# Side-chain swaps in a minibinder against a Pseudomonas DUF3077 protein

The target is a DUF3077 domain-containing protein from Pseudomonas, or possibly one domain of it.

Target sequence: MDFGSHELEGDAVFSIKADVGLMEGIGLATGLTEGIHQLVHRLQLAANMGETIRTNELRALAFLVDAANTLNRRAQVALEKWEVQP

Starting binder: SRRLRRALLDFLEDNEDVLAQVARFVGDDDPDAGRRIVRRYRSAVRELEAAEDDDDDDDDEVVDVPPDDLERALRSVRRQLRRLLRSFGWSFR

Predicted structure:
Amino acid sequence: MDFGSHELEGDAVFSIKADVGLMEGIGLATGLTEGIHQLVHRLQLAANMGETIRTNELRALAFLVDAANTLNRRAQVALEKWEVQP
Amino acid sequence: SRRLRRALLDFLEDNEDVLAQVARFVGDDDPDAGRRIVRRYRSAVRELEAAEDDDDDDDDEVVDVPPDDLERALRSVRRQLRRLLRSFGWSFR
């Protein structure tokens, strides 16, 4: 009902490799997002303690968010192609 | 913050393989975008490591980010993360 066990229309060649690739991408995005959440929590604690937050620290976080979003967009494209096929 | 910088460096290094996979996924369709991801990774690591060597504001901070401005930035980051998770039907705490 989530990403496994889908009943699929279209090409019967939709293989286990394609499913593994999509689920792997989603898993990577989830892992990055969970790590980013922990880093944001640490950022808030540092700010609450009056520590200086540097631009390069924020830039690194932005990069990590962009990377996770890239995986998410790739998964969305794969799902859209799957849904559009007759 | 030295602790945040270390945590970011550790995270970037611990997830190098994952980030390389992102670059590969993007590069399959757009090689320039894939190379840009690799460059951004390297730049992020170099900037954080260089901050350890150029630590002239460790006790004499020039300007701390005001708490209200920082809270707004953190809310913006959390909104971006929530938007990302919503595309998979997840919720973010």
């Amino acid at each position: 009902m989530d990403f496994g066990s889908h009943e699929l229309e279209g090409d019967a060649v939709f293989s286990i490799k394609a499913d593994v690739g999509l689920m792997e991408g989603i898993g990577l995005a989830t892992g990055l997002t969970e790590g980013i959440h922990q880093l944001v929590h640490r950022l808030q604690l540092a700010a609450n303690m009056g520590e200086t937050i540097r631009t390069n620290e924020l830039r690194a976080l932005a990069f990590l968010v962009d990377a996770a979003n890239t995986l998410n967009r790739r998964a969305q494209v794969a799902l859209e192609k799957w849904e559009v096929q007759p | 913050s030295r602790r945040l910088r270390r945590a970011l460096l550790d995270f970037l290094e611990d997830n190098e393989d994952v980030l390389a996979q992102v670059a590969r996924f993007v590069g399959d369709d757009d090689p320039d975008a894939g190379r840009r991801i690799v460059r951004r990774y390297r730049s992020a690591v170099r900037e954080l490591e260089a901050a350890e060597d150029d630590d002239d504001d460790d006790d004499d901070e020039v300007v701390d980010v005001p708490p209200d401005d920082l809270e707004r930035a953190l809310r913006s980051v959390r909104r971006q993360l929530r938007r990302l998770l919503r595309s998979f039907g997840w919720s973010f705490r």

All structures and outcomes here come from computational prediction, and none has been measured in a laboratory.

## The amino terminus and helix 2

The first mutant is R3K+D58A. Binder R3, in helix 1, lies against target M49 and forms a salt bridge with target E51, while the loop residue D58 has no steady contact. The predicted effect on binding is negative, so the starting design remains the baseline, the best design so far. The mutant cannot be placed on the target with confidence. Lysine keeps the charge but may pair less well than arginine's longer, forked side chain, although D58A could also be responsible.

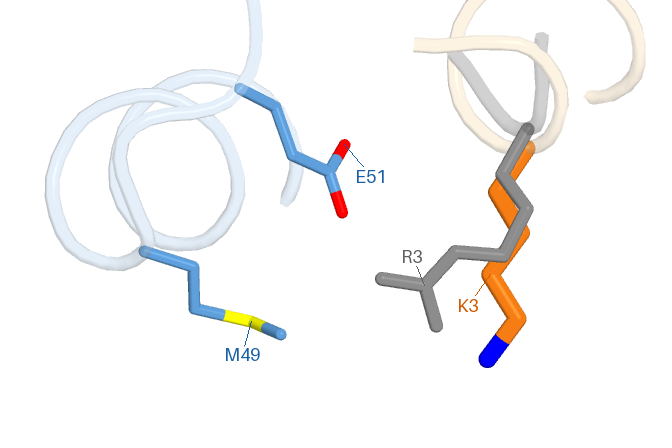
R3K beside target M49 and E51, with the old side chain in gray, the new one in orange and target residues in blue. Throughout, dashed lines are the polar contacts of just the one model drawn; the text goes by what most predictions agree on, which may be fewer bonds.

G34A+Y41V alters helix 2, where G34 makes no lasting contact and Y41 rests on target F63. In the model, the pair appears to impair binding severely, and it is dropped. No reliable pose emerges. Valine is much shorter than tyrosine and less suited to a helix, so it may leave F63 poorly covered.

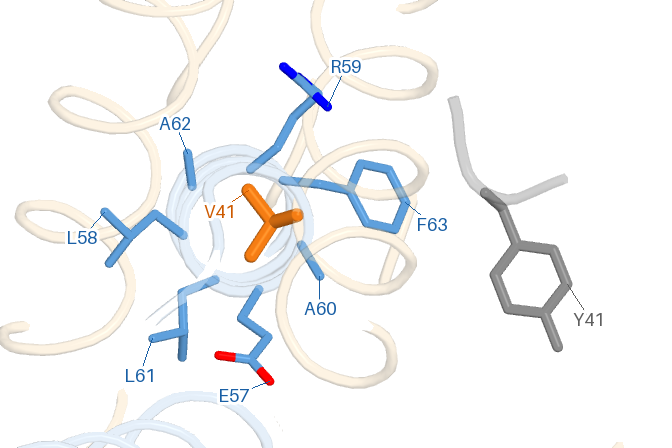
Y41V, laid onto the baseline pose, near target residues E57 to F63.

In L48A+R83K, the leucine being replaced sits in helix 2 against target N56 and E57, and R83 in helix 3 has no steady partner. The variant is predicted to bind far less tightly than the baseline. Its position on the target is uncertain. Alanine probably cannot fill the space that leucine occupies, though the two swaps are not separated.

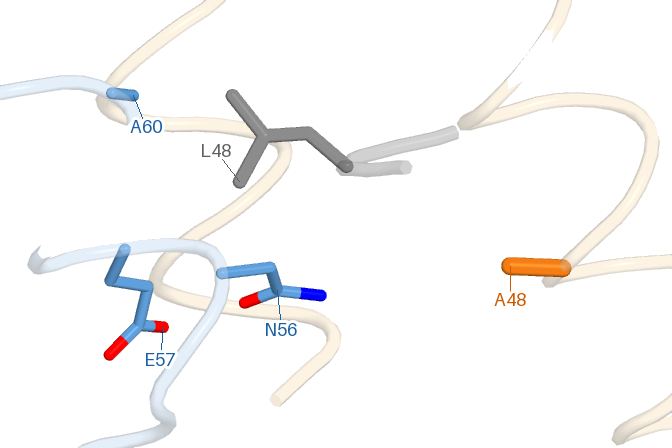
L48A, laid onto the baseline pose, with target N56, E57 and A60.

A44T+D54N also lies in helix 2. A44 touches target A60, and D54 has no regular contact. This variant gains a great deal of predicted affinity and becomes the baseline. T44 still meets A60, and N54 remains unengaged. Elsewhere, binder V65 reaches target L58, binder V77 reaches target V65, and binder Q80 hydrogen-bonds to target N69, while binder E47 loses some contact with target N56 and R59. Threonine may fit more snugly against the small A60, or removing a charge from an acidic stretch may help the neighboring loop settle.

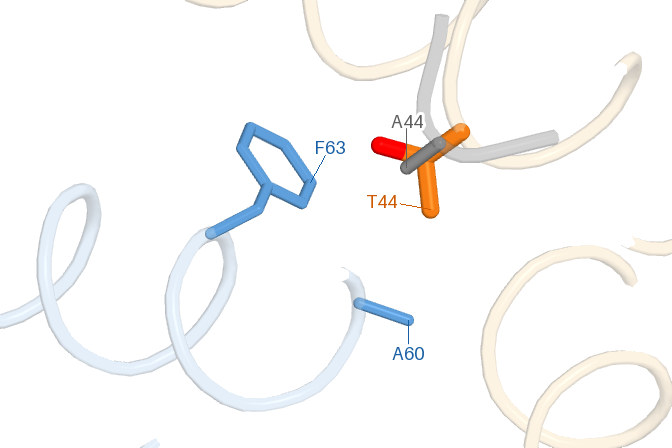
A44T with target A60 and F63.

## Along the helical faces

L19R replaces a helix 1 leucine that contacts target L64. The swap leaves the binder much weaker by prediction, and it is discarded. No dependable pose is found. Since this swap is made alone, the loss belongs to position 19, where a polar side chain is probably ill suited to the nonpolar surroundings.

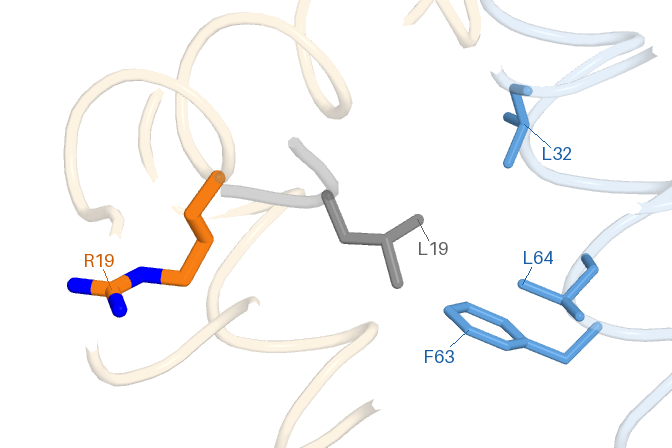
L19R, laid onto the baseline pose, with target L32, F63 and L64.

L12I+L84Y changes two leucines: L12 in helix 1 touches target F63, and L84 in helix 3 touches target A68 and N72. The computed effect on binding is strongly negative. The binder shifts, with I12 now on target L64 and Y84 lacking any steady contact. Binder L81 and L85 lose target I36 and T33, although binder V18 and F88 pick up target L32 and L79. The bulky tyrosine may unseat helix 3, but the branched isoleucine could contribute.

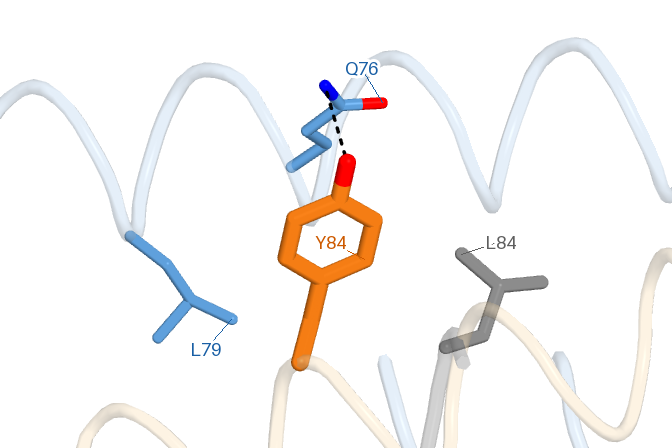
L84Y, with the old binder laid onto the new pose, near target Q76 and L79.

S1R+V62F edits the terminus and the long loop. S1 forms hydrogen bonds with target E51, T52 and E57, and V62 lies against target R54 and N56. The pair appears to impair modelled binding greatly and is set aside. The model settles on no trustworthy arrangement. Both new side chains are much larger, and either could disrupt the close approach to the target's loop at residues 51 to 54.

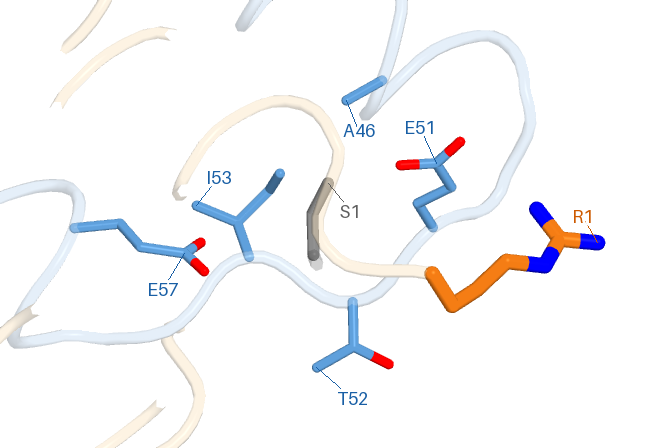
S1R, laid onto the baseline pose, with target A46, E51, T52, I53 and E57.

L19S+R40V again removes the leucine on target L64, along with a helix 2 arginine that covers target F63 and forms a salt bridge with target D66. According to the prediction, this variant should bind far less tightly than the baseline. It has no well-defined pose. Small serine and large arginine at position 19 both accompany heavy losses, suggesting a need for hydrophobic character there. Losing the salt bridge may add to the cost.

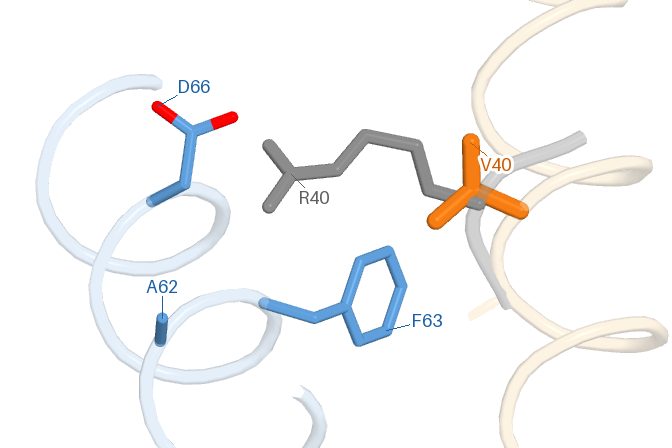
R40V with target A62, F63 and D66.

S1V+F25D replaces the hydrogen-bonding serine and a helix 1 phenylalanine that spans target G21, G25, L71 and R74. The variant loses predicted affinity and is not kept. V1 makes no steady contact. D25 retains only R74, including the backbone hydrogen bond, and binder V26 loses target T70. Glycines leave room on a helix surface for a flat ring, which aspartate presumably cannot fill. Like arginine, valine also lacks the small hydroxyl of S1.

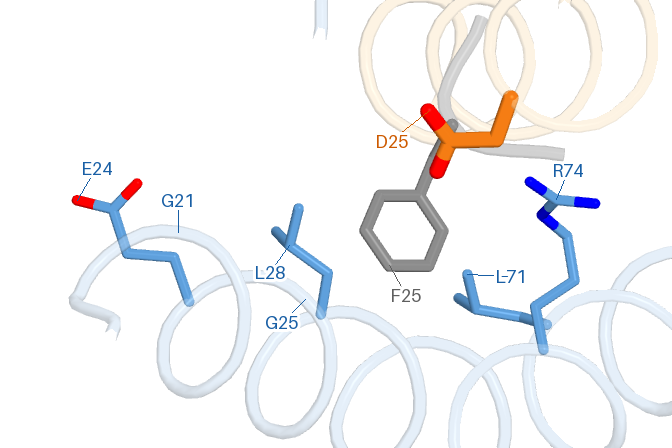
F25D with target G21, E24, G25, L28, L71 and R74.

E47Q+L48E changes neighbors in helix 2. E47 touches target N56 and forms a salt bridge with target R59, while L48 lies on target N56 and E57. The pair leaves the binder far weaker in the calculation, and the baseline stands. The complex cannot be modelled reliably. Glutamine gives up the ion pair, and the new glutamate would sit near the like charge of E57. As with L48A, a sizeable nonpolar side chain is also lost.

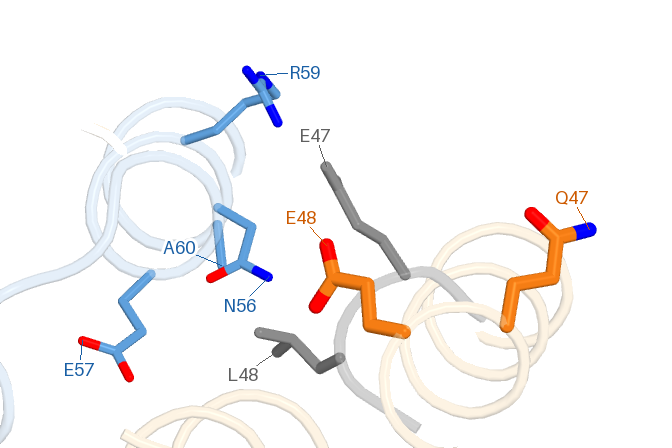
L48E and E47Q, laid onto the baseline pose, with target N56, E57, R59 and A60.

## Around target L39, L43 and F63

P67V replaces a proline at the start of helix 3 that has no steady contact. The predicted effect on binding is positive, and this mutant becomes the baseline. V67 packs against target L43 and the pose shifts. Binder V26, P66 and L70 gain target R74, L58 and L61, respectively, while binder V65, V77 and L81 each lose a contact. Valine probably helps by offering a hydrophobic surface to L43, and perhaps by relaxing the backbone constraint of proline.

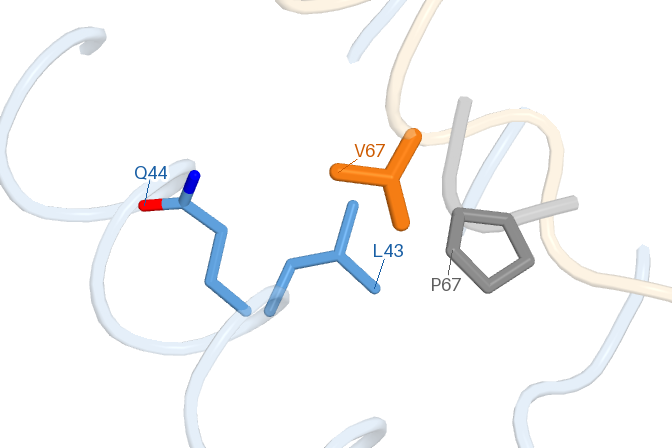
P67V, with the old binder laid onto the new pose, beside target L43 and Q44.

L4Y+Q21Y puts two rings into helix 1. L4 nestles among target R42, L43, I53 and E57, and Q21 touches target L28. The pair appears to impair predicted binding and is dropped. Y21 keeps L28, while Y4 gains a hydrogen bond to the backbone of target L39 but loses I53. Binder A7, F25 and V26 also each give up a contact. The site at position 4 may suit leucine's size better, despite the added hydrogen bond.

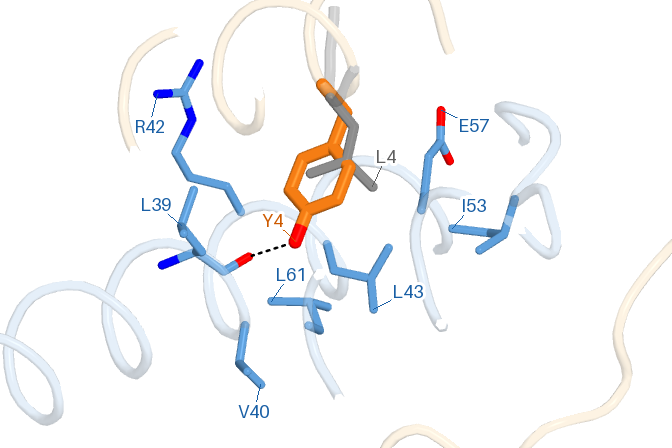
L4Y with target L39, V40, R42, L43, I53, E57 and L61.

L8K+E47H replaces a helix 1 leucine surrounded by target L39, E57, A60 and L61, together with the glutamate paired with target R59. The variant is expected to bind far less tightly than the baseline. No convincing pose results. Lysine would carry a charge into a largely nonpolar site, and histidine, like glutamine earlier, cannot supply a negative charge to R59.

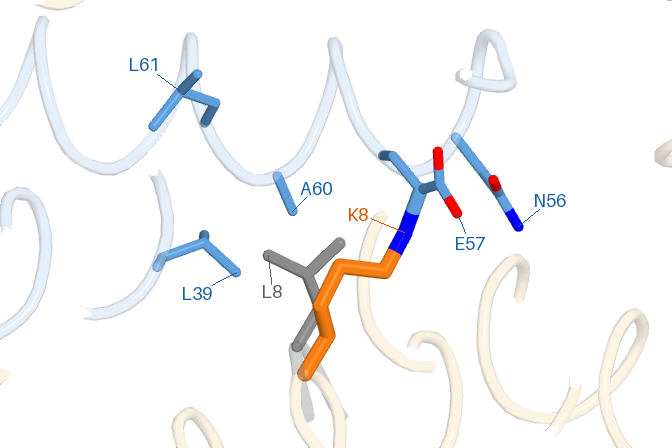
L8K with target L39, N56, E57, A60 and L61.

E16I+Y41M changes E16, which has no regular partner, and the tyrosine on target F63. The variant loses much of its predicted affinity and is rejected. I16 remains unengaged and M41 still touches F63. Binder V67 gains target Q44, and binder R78 loses target T33. These small differences do not explain so large a loss. Together with Y41V, the result hints that the aromatic ring matters, though neither mutant isolates it.

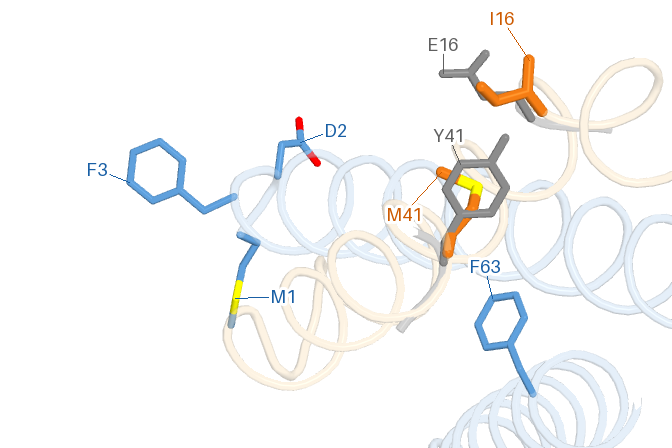
Y41M and E16I with target M1, D2, F3 and F63.

## The long loop and helix 3

In E61P+V77L, the loop residue E61 only grazes target I53, R54 and T55. V77, in helix 3, touches target A68 and N69 and has a backbone hydrogen bond to target N72. The pair leaves the binder stronger by prediction and is carried forward. P61 still makes only glancing contact, but binder D59 and D60 gain hydrogen bonds to the backbone of target N56 and T55. L77 keeps A68 and N69 without the bond to N72, and a few contacts elsewhere lapse. Proline may stiffen the loop in a useful shape, and leucine favors a helix more than valine does.

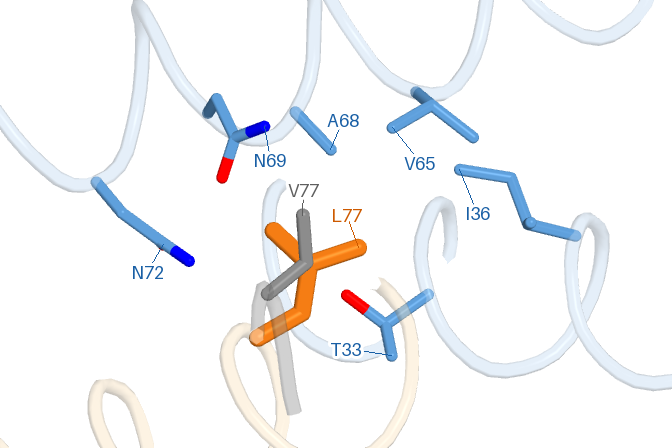
V77L with target T33, I36, V65, A68, N69 and N72.

D29A+V67I replaces a helix 1 aspartate that merely brushes target R74, and the valine that now touches target Q44. The computed effect on binding is positive, giving a new baseline. A29 stays at the margin, while I67 contacts both target L43 and Q44, and binder L70 loses target V40. The additional carbon of isoleucine plausibly improves hydrophobic packing, although D29A may share the credit.

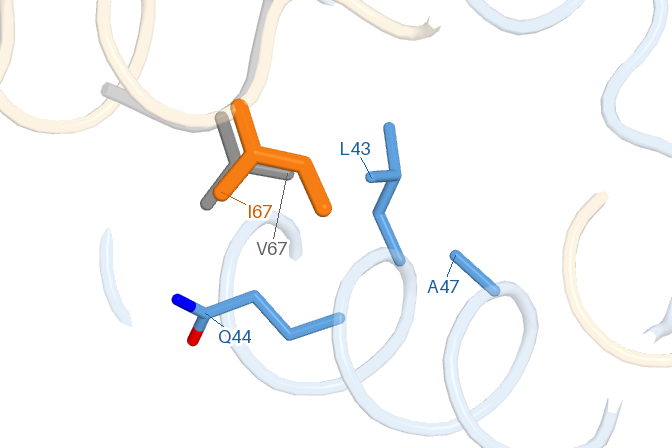
V67I with target L43, Q44 and A47.

E71V+L77N alters helix 3, where E71 hydrogen-bonds to target Q44 and L77 lies on target A68 and N69. In the model, the pair appears to impair binding, and it is not retained. V71 exchanges the hydrogen bond for packing on target V40, L43 and Q44, and N77 has no steady contact. Binder V65 and P66 lose their packing on target L43, I53 and L58. Valine and leucine both engage the target from position 77, so asparagine may be too polar there.

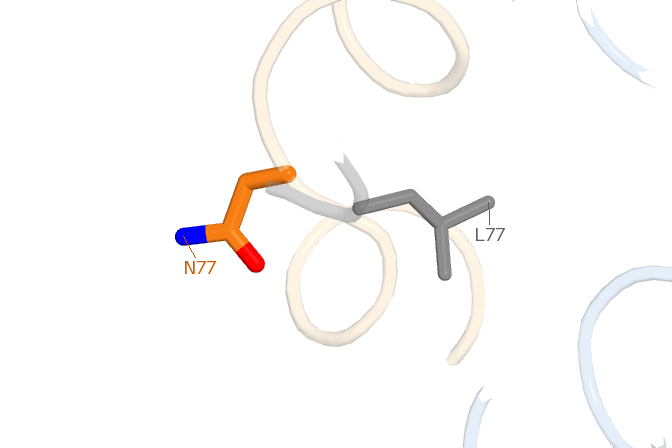
L77N, with the old binder laid onto the new pose and no target residue near enough to be drawn.

A7R+V62F replaces a helix 1 alanine that touches target R42, and the loop valine, which now contacts target I53, R54 and L58 and pairs its backbone with I53. The variant is predicted to bind less tightly than the baseline. R7 brings a positive charge close to R42. F62 touches only target T52, and binder D59 and D60 lose hydrogen bonds to target R54 and T55. Repulsion and a displaced loop are both plausible causes, and the latter would also fit S1R+V62F.

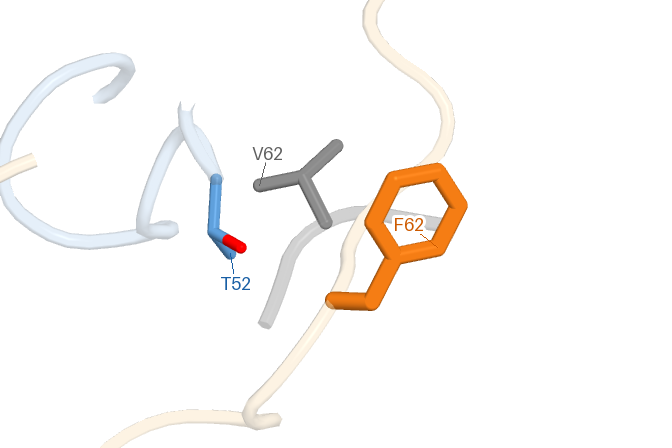
V62F, with the old binder laid onto the new pose, beside target T52.

## What the target favors

The best design carries D29A, A44T, D54N, E61P, P67I and V77L. It has a confidently modelled interface and is predicted to bind far better than the starting design.

Final binder: SRRLRRALLDFLEDNEDVLAQVARFVGDADPDAGRRIVRRYRSTVRELEAAEDNDDDDDDPVVDVPIDDLERALRSLRRQLRRLLRSFGWSFR

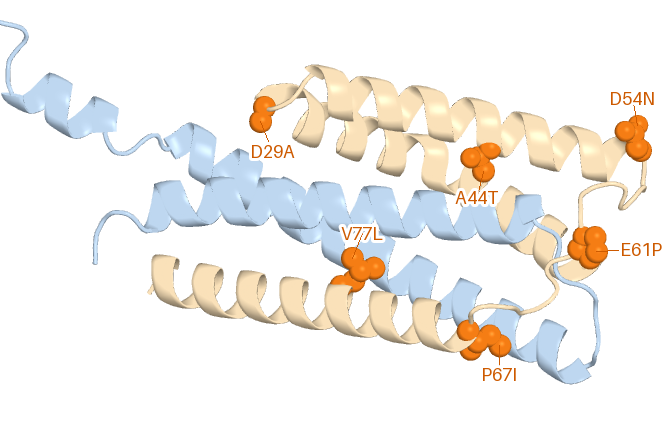
The final complex, with the target in pale blue, the binder in pale orange and side chains that differ from the start as orange spheres.

The predictions favor hydrophobic side chains of fitting size along all three binder helices. These include leucines at 4, 8, 19 and 48, aromatic rings at 25 and 41 over target G25 and F63, isoleucine at 67 against target L43, and leucines at 77 and 84. Threonine at 44, over target A60, belongs to the most improved mutant. Only positions 19 and 67 are tested alone, so the other preferences are less certain.

Around this core, the models favor keeping binder R3, R40 and E47 opposite target E51, D66 and R59, and the hydrogen bonds of binder S1 and E71. They also favor a loop, with proline at 61 and a compact valine at 62, that can bond to the backbone of target residues 53 to 56. They disfavor polar residues in the hydrophobic sites, bulky rings at binder positions 4, 62 and 84, and like charges facing target R42 or E57.